# A nanobody against a transposon-transfer assisting protein

A leucine projects from a helix of the target, a transposon-transfer assisting protein from Bacillota, and the starting nanobody meets it in two ways: nonpolar groups cover its side chain while polar ones hydrogen-bond to its backbone. Around it lie more hydrophobic residues and an acidic loop.

Target sequence: MDFTGEEKILMMLYSPGDRPGLYQALGEMRGQLEHDEKELRALTDRVMEKLEQMTDEDFDQLDLYPDI

Starting nanobody: DVQLVESGGGLVQPGGSLRLSCAASGFTSRILIMGWFRQAPGKEREFIGAIAVSNGNTYYAVSEKGRFTISRDNSKNTLYLQMNSLRPEDTAVYYCAAPTRILASLSYEEDYDYWGQGTLVTVSS

Modelled complex:
């Protein structure tokens, strides 16, 4: 599973260290977005969909540093 | 919308320490990350590091040697840069910055939309 630079940064900003926790944090943030935050909402949806398609073990092996 | 104001700059001797502050005000609820940059005379502005607002995680430029620490006071909406073991080559104008949009990289200044006026740090014997 490949992530873009923007997707990796979003995950870094919200991750508590595990896939279920990140998914929950993103969902909570998504629910608080204002109507005009369409770009952030779309990015969040893409990341959450990718998180659904991977295992906890795959997630734990990700390198989330934005320089990669 | 958002105003950033740096303070704490000044003259310090080599080996000394200095703490810079960046006060954020205005419509800050959409800020996800805040960064520190600096610009030495005759040089391009360079990234120092950044802090995530939601979880407090910090990220530093690869060239950073651990002399600088970024922190944030949630109650005061204030970003800090603690600088230790200062050297003459650290002489620069120091800026805090924040984007209004999603970043593709933490170190690309073009992704940051709000900037403070800067605070001058001079390290001289």
């Amino acid at each position: 599973m490949d992530f873009t630079g923007e997707e990796k940064i979003l995950m870094m900003l919200y991750s508590p260290g595990d896939r279920p926790g990140l998914y929950q944090a993103l969902g909570e943030m998504r629910g608080q977005l204002e109507h005009d935050e369409k770009e952030l909402r779309a990015l969040t949806d893409r990341v959450m969909e990718k998180l659904e398609q991977m295992t906890d073990e795959d997630f734990d092996q990700l390198d989330l540093y934005p320089d990669i | 919308d958002v105003q950033l104001v740096e303070s704490g700059g000044g003259l310090v001797q080599p080996g000394g320490s200095l703490r810079l502050s960046c006060a954020a005000s205005g419509f800050t609820s959409r800020i996800l990350i805040m960064g520190w940059f600096r610009q030495a005379p005759g040089k391009e502005r360079e990234f120092i590091g950044a802090i995530a607002v939601s979880n407090g995680n910090t990220y530093y430029a690869v060239s950073e040697k651990g002399r600088f620490t970024i922190s944030r006071d949630n109650s005061k909406n204030t970003l800090y840069l603690q600088m230790n073991s200062l050297r003459p080559e650290d002489t620069a104008v120091y800026y805090c910055a924040a984007p209004t949009r999603i970043l593709a990289s933490l170190s690309y200044e073009e992704d940051y939309d709000y900037w403070g006026q800067g605070t001058l740090v001079t390290v001289s014997s």

The structures and binding changes described here are all computed predictions, with nothing measured at the bench. Numbering runs sequentially along each chain and follows no antibody scheme.

That leucine is target L13. The binder surrounds it with I33 from CDR1 and A52, S54 and N55 from CDR2, while CDR3 lies against the neighbouring helical surface. Each variant is made from the working design, the best so far, and compared with it.

## The hydrophobic surface around target L13

The first variant combines L32Y in CDR1 with I102Y in CDR3, and predicted affinity falls. In the starting design, binder L32 rests on target L40, and binder I102 on target E6 and L43. With the tyrosines, the nanobody cannot be placed reliably. Their bulk may be the trouble, but neither mutation can be singled out.

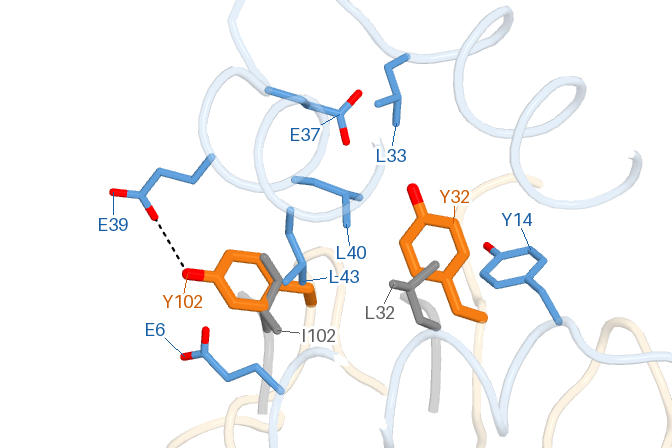
L32Y and I102Y, with old side chains in gray, new ones in orange, and target residues including E6, L40 and L43 in blue. These views use one predicted model apiece and draw its polar contacts as dashes; the text follows the consensus of the predictions, so the two can differ.

A52V with S54G, both in CDR2, comes out behind in the prediction. Binder A52 touches target L13, while binder S54 hydrogen-bonds to that leucine's backbone and leans on target Y14. The new pose is uncertain, so crowding by valine and loosening of the loop by glycine are only possibilities.

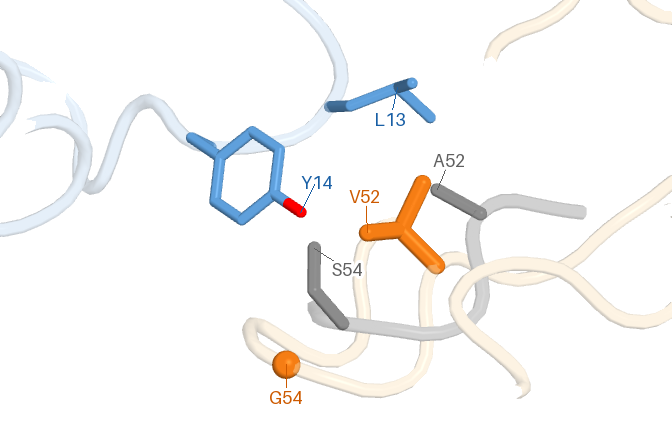
A52V and S54G beside target L13 and Y14.

A104S, in CDR3, raises predicted affinity and enters the working design. Alanine and serine both just graze target G5, E6 and I9. A small hydroxyl may suit this edge of the interface, but no new contact accounts for the gain.

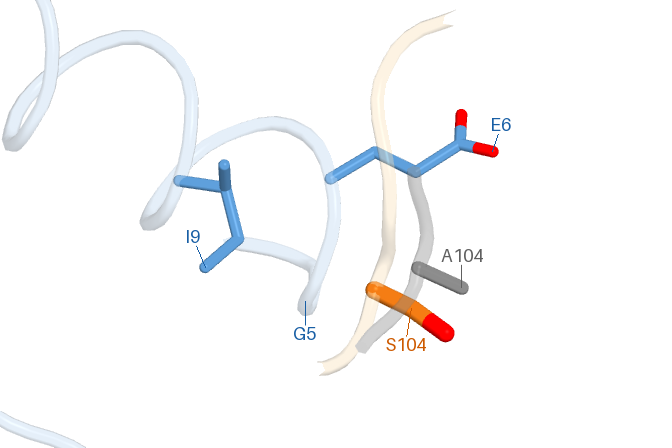
A104S near target G5, E6 and I9.

## CDR2 at the helix end, and the start of CDR3

With N55G and Y59H together in CDR2, predicted affinity falls steeply. Binder N55 hydrogen-bonds to the backbone of target M12, L13 and S15, where a helix ends and leaves peptide groups available. Binder Y59 also bonds to the M12 backbone, and its ring lies against target M12, Y65 and I68. No dependable pose emerges, plausibly because glycine has no side chain to offer and histidine has less reach than tyrosine.

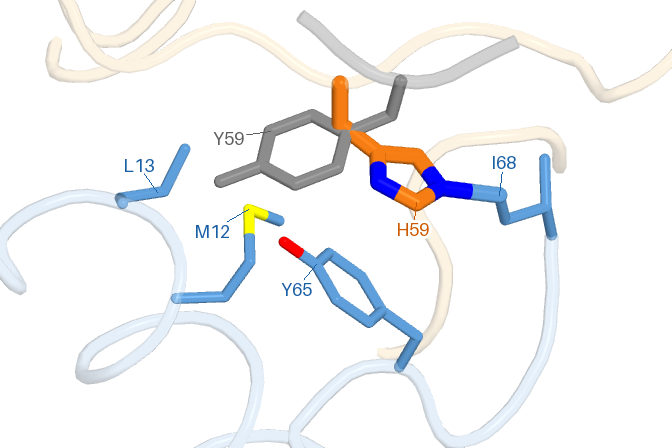
Y59H among target M12, L13, Y65 and I68.

P99A, near the base of CDR3, underperforms in silico. Neither residue keeps a contact with the target, yet the CDR1 contacts shift. Binder R30 leaves target Q32 and L33 for salt bridges with E34 and D36, and binder L32 loses target L40. Proline may act indirectly, by restraining the loop.

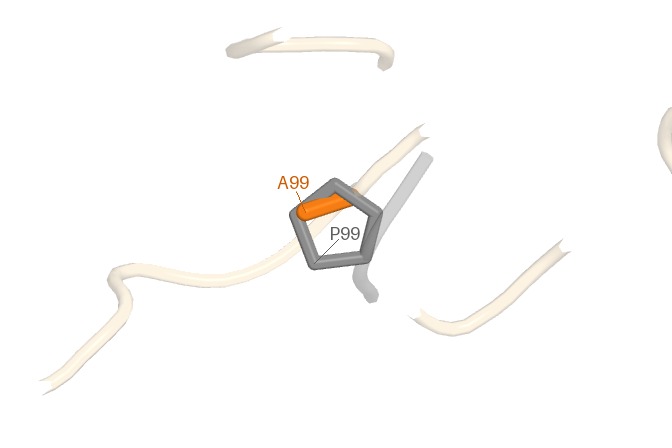
P99A, with no target residue near enough to draw.

Pairing N55P in CDR2 with I102Q in CDR3 is expected to hurt badly. Proline removes the binder amide that bonds to the target backbone, and glutamine puts a polar group where isoleucine nestles among target E6, I9, L10 and L43. Either could be costly, and the resulting pose is too uncertain to interpret.

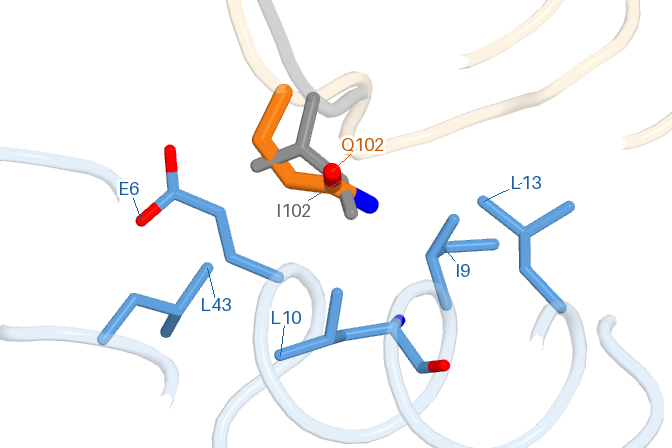
I102Q with target E6, I9, L10, L13 and L43.

S54R, in CDR2, lowers predicted affinity. Arginine stays against target Y14 but lacks serine's hydrogen bond to the L13 backbone. Elsewhere, binder L32 moves from target L40 to L13, binder R30 turns to target D36, and binder S107 meets target I68. This suggests that a larger residue here disturbs how the nanobody sits.

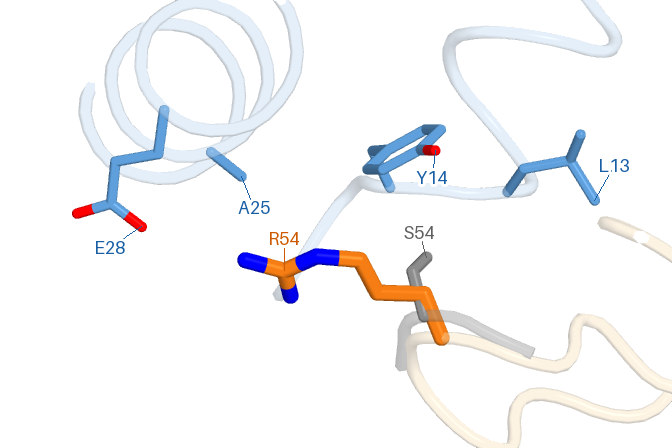
S54R with target L13, Y14, A25 and E28.

R101K, in CDR3, leaves predicted affinity essentially unchanged and is not kept. Arginine forms a salt bridge with target E6, whereas lysine finds no lasting partner. The bridge therefore seems to contribute little, as is common for charge pairs exposed to water.

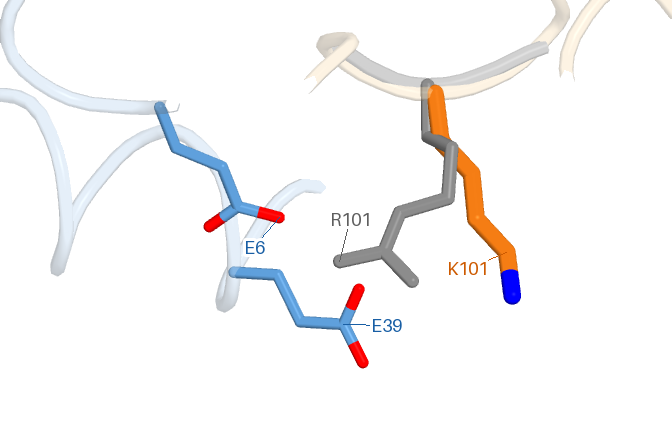
R101K near target E6 and E39.

## CDR1 and the acidic loop

The variant carrying I33L in CDR1 and E109P in CDR3 comes out ahead in the prediction, and both mutations are carried forward. Binder residue 33 sits against target L13 as either isomer, and residue 109 has no persistent target contact before or after. Leucine might fit better, or proline might stiffen CDR3 while removing a negative charge near an acidic target. The contacts do not settle which matters.

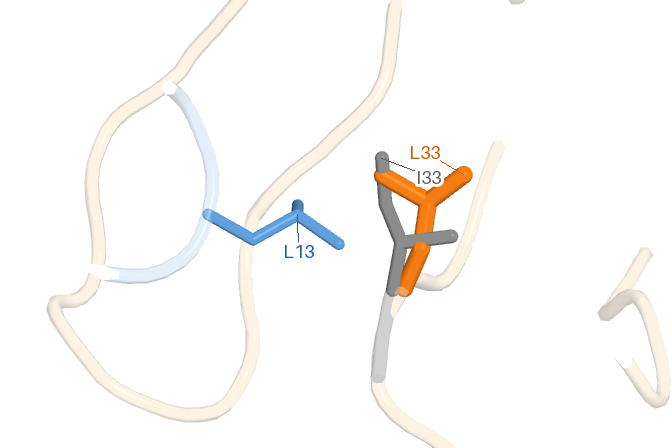
I33L against target L13.

L32Y, now alone, underperforms the working design in silico. The binder's leucine only brushes target L13, Y14 and L40. Tyrosine settles against L40 and hydrogen-bonds to target E37, and binder S107 picks up target I68. These added contacts leave the loss unexplained.

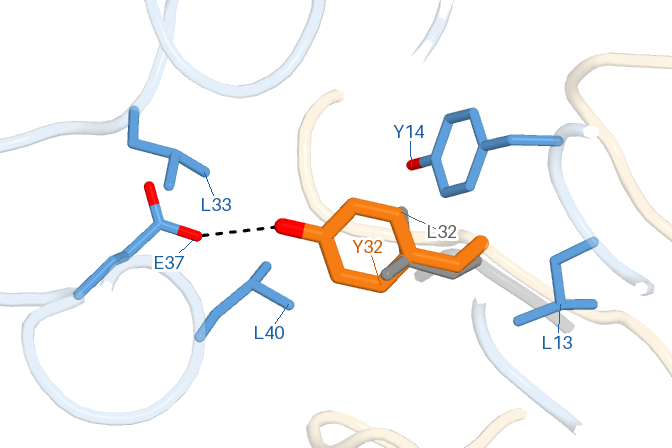
L32Y with target L13, Y14, E37 and L40.

Predicted affinity falls when R30V in CDR1 is combined with N55I in CDR2. Binder R30 forms salt bridges with target E34 and D36, while valine instead lies against target M29, Q32 and L33. At binder position 55, hydrogen bonds to the backbone of target L13 and S15 give way to simple packing along L13, Y14 and S15. Both mutations trade polar pairing for nonpolar contact, apparently a poor exchange overall.

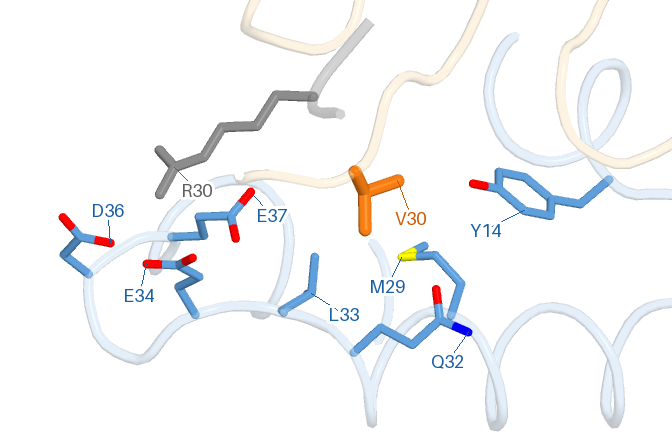
R30V with target M29, Q32, L33, E34, D36 and E37.

## CDR3 against the target helices

I102H comes out far behind in the prediction. The binder's isoleucine fits among target E6, I9, L10, L40 and L43. Histidine keeps the leucines and hydrogen-bonds to E6, but loses I9. Over in CDR2, binder N55 and Y59 lose their bonds to the backbone of target L13 and M12, respectively. A flat polar ring probably suits this aliphatic patch poorly and shifts the rest of the binder.

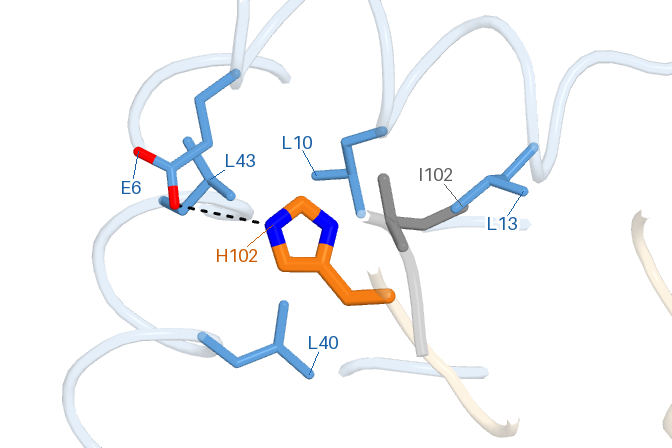
I102H, with the old binder laid onto the new pose, among target E6, L10, L40 and L43.

L106D sends predicted affinity sharply down. Binder L106 contacts target I9 and I68, and with aspartate there is no trustworthy pose. The likely cause is the cost of placing a charge against hydrophobic side chains, on a target that is already negative.

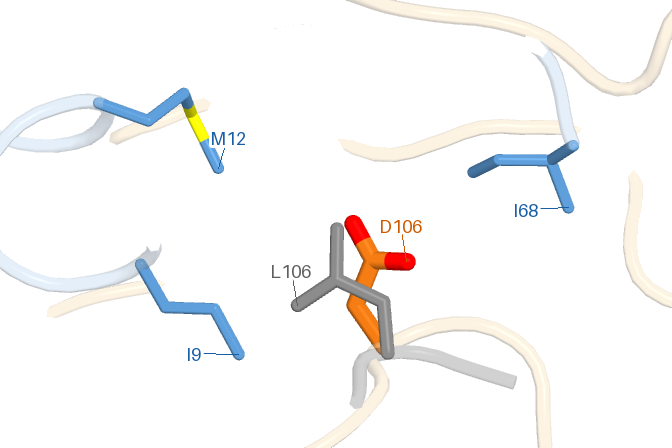
L106D with target I9, M12 and I68.

## The tip of CDR2

L32I in CDR1 with N55M in CDR2 is expected to hurt. Binder residue 32 remains marginal, skimming target L13 and Y14. Methionine reaches target Y14 and P16 but cannot reproduce asparagine's hydrogen bonds to the L13 and S15 backbone. That loss is the more obvious suspect, although the pairing prevents a firm assignment.

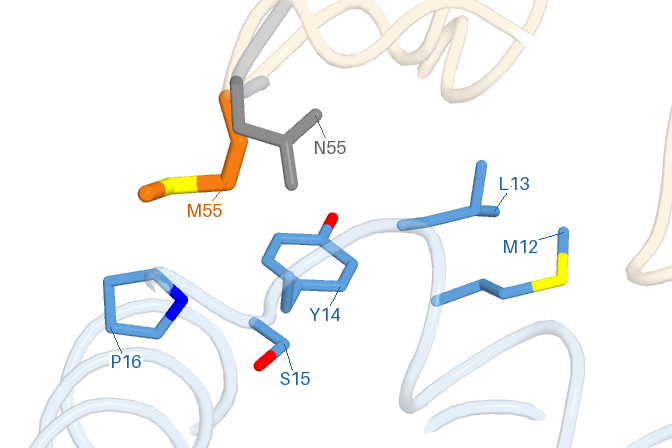
N55M alongside target M12 through P16.

With S54T, predicted affinity drops a long way. In the current working design, binder S54 simply rests against target Y14. Threonine keeps that contact and adds a hydrogen bond to the target L13 backbone, so the contacts do not explain the result. Taken with S54R, it hints that this position has little tolerance for extra bulk.

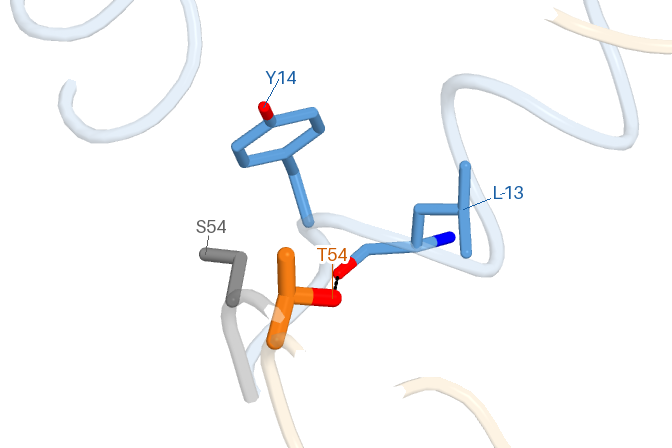
S54T beside target L13 and Y14.

N57L underperforms by a wide margin in silico. The binder's asparagine makes only glancing contact with target M12 and S15, and leucine only with S15. So small a difference hardly explains the loss, and asparagine may instead be supporting the shape of the CDR2 turn.

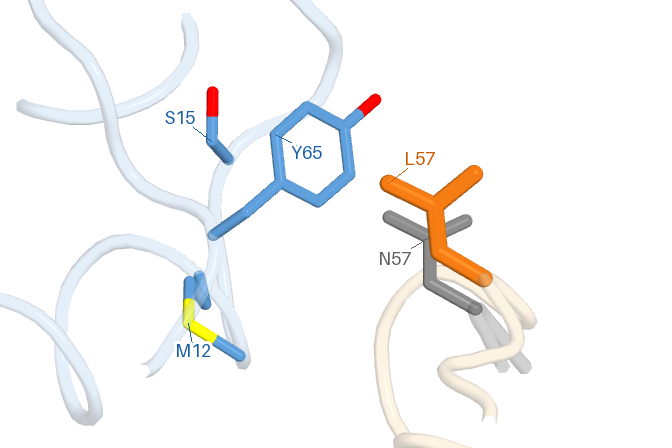
N57L near target M12, S15 and Y65.

## The target's C-terminal tail and the neighbouring helix

Y108D, in CDR3, comes out ahead in the prediction and joins the working design. Neither side chain holds a contact with the target, and the gains appear elsewhere. Binder Y59 adds a hydrogen bond to the backbone of target L64 and a contact with P66, while binder Y60 bonds backbone to backbone with target I68. The mutation seems to favor engagement of the tail indirectly, by a route that is unclear.

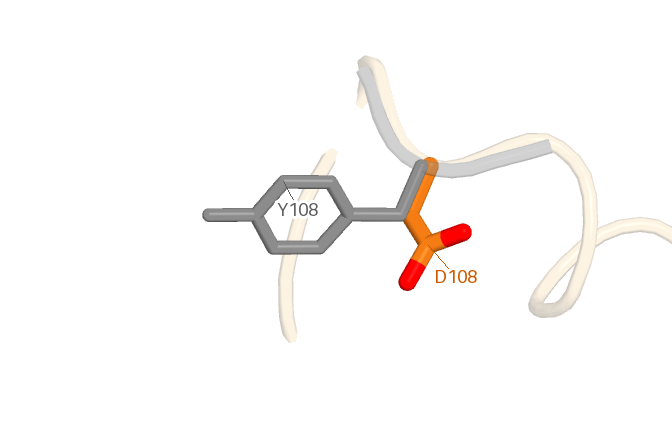
Y108D, with no target residue close enough to show.

N57K with Y59F, both in CDR2, lowers predicted affinity greatly. Where binder N57 lies against target Y65, lysine hydrogen-bonds to it and to the backbone of target M12 and S15. Phenylalanine stays against M12 and Y65 but lacks the hydroxyl that bonds to the backbone of target M12 and L64. Binder N55 also loses its bonds to M12 and S15. The missing hydroxyl, competition from lysine, or both could be responsible.

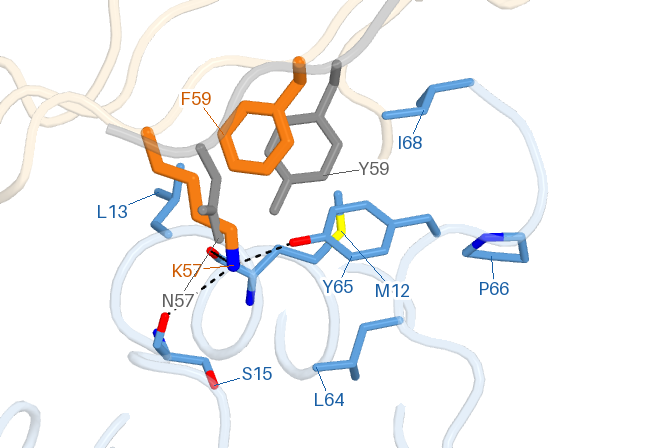
N57K and Y59F with target M12, S15, L64, Y65 and P66.

L33F in CDR1 with L103I in CDR3 comes out far behind in the prediction. Binder residue 33 still meets target L13, and binder residue 103 still only skirts target G5, E6 and I9. However, binder R30 gives up target D36 for Q32 and L33, and binder N55 loses target M12 and Y14. The larger ring may displace the neighbouring loops, though an effect of L103I cannot be excluded.

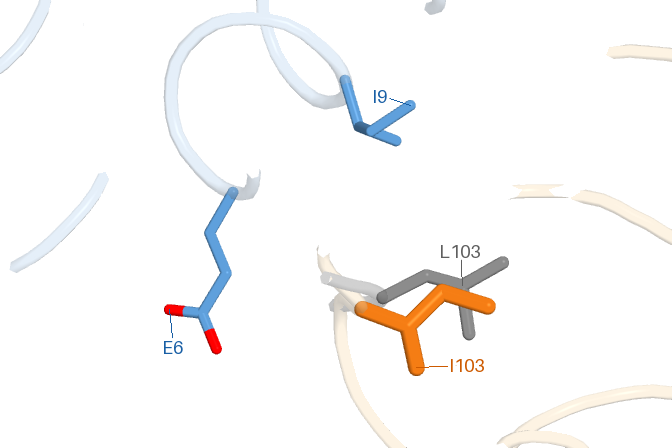
L103I near target E6 and I9.

## The whole interface

The best design overall carries I33L, A104S, Y108D and E109P. It far outperforms the starting nanobody in silico, and its interface is predicted with confidence.

Final nanobody: DVQLVESGGGLVQPGGSLRLSCAASGFTSRILLMGWFRQAPGKEREFIGAIAVSNGNTYYAVSEKGRFTISRDNSKNTLYLQMNSLRPEDTAVYYCAAPTRILSSLSDPEDYDYWGQGTLVTVSS

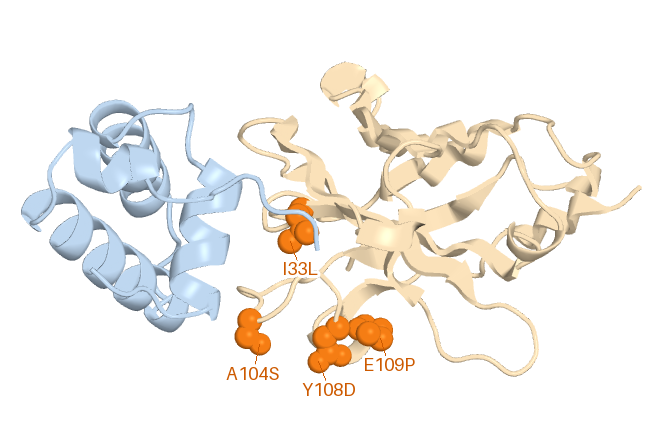
The final complex, with the target in pale blue, the binder in pale orange, and side chains that differ from the start as orange spheres.

On the target's hydrophobic surface, the predictions favor aliphatic side chains: binder L33 and A52 against target L13, binder I102 against target L40 and L43, and binder L106 against target I9 and I68. Histidine at 102 and aspartate at 106 are strongly disfavored, and variants with aromatic rings at 32 or 33 also lose ground.

At the helix end, they favor hydrogen bonds to the target backbone from the amide of binder N55 and the hydroxyl of Y59, although both positions are only ever mutated alongside another. The case for keeping the small polar S54 and N57 rests on single mutations. At the edges, binder R30 pairs with target D36 and E37, and the framework holds the tail, with binder F47 and Y60 at target I68 and binder V62 and K65 at target D67.

The predicted gains come from conservative swaps and from CDR3 positions with little or no target contact. Overall, the predictions favor preserving the aliphatic core and its polar border, tuning the loop around them, and avoiding larger side chains whose only merit is an extra contact.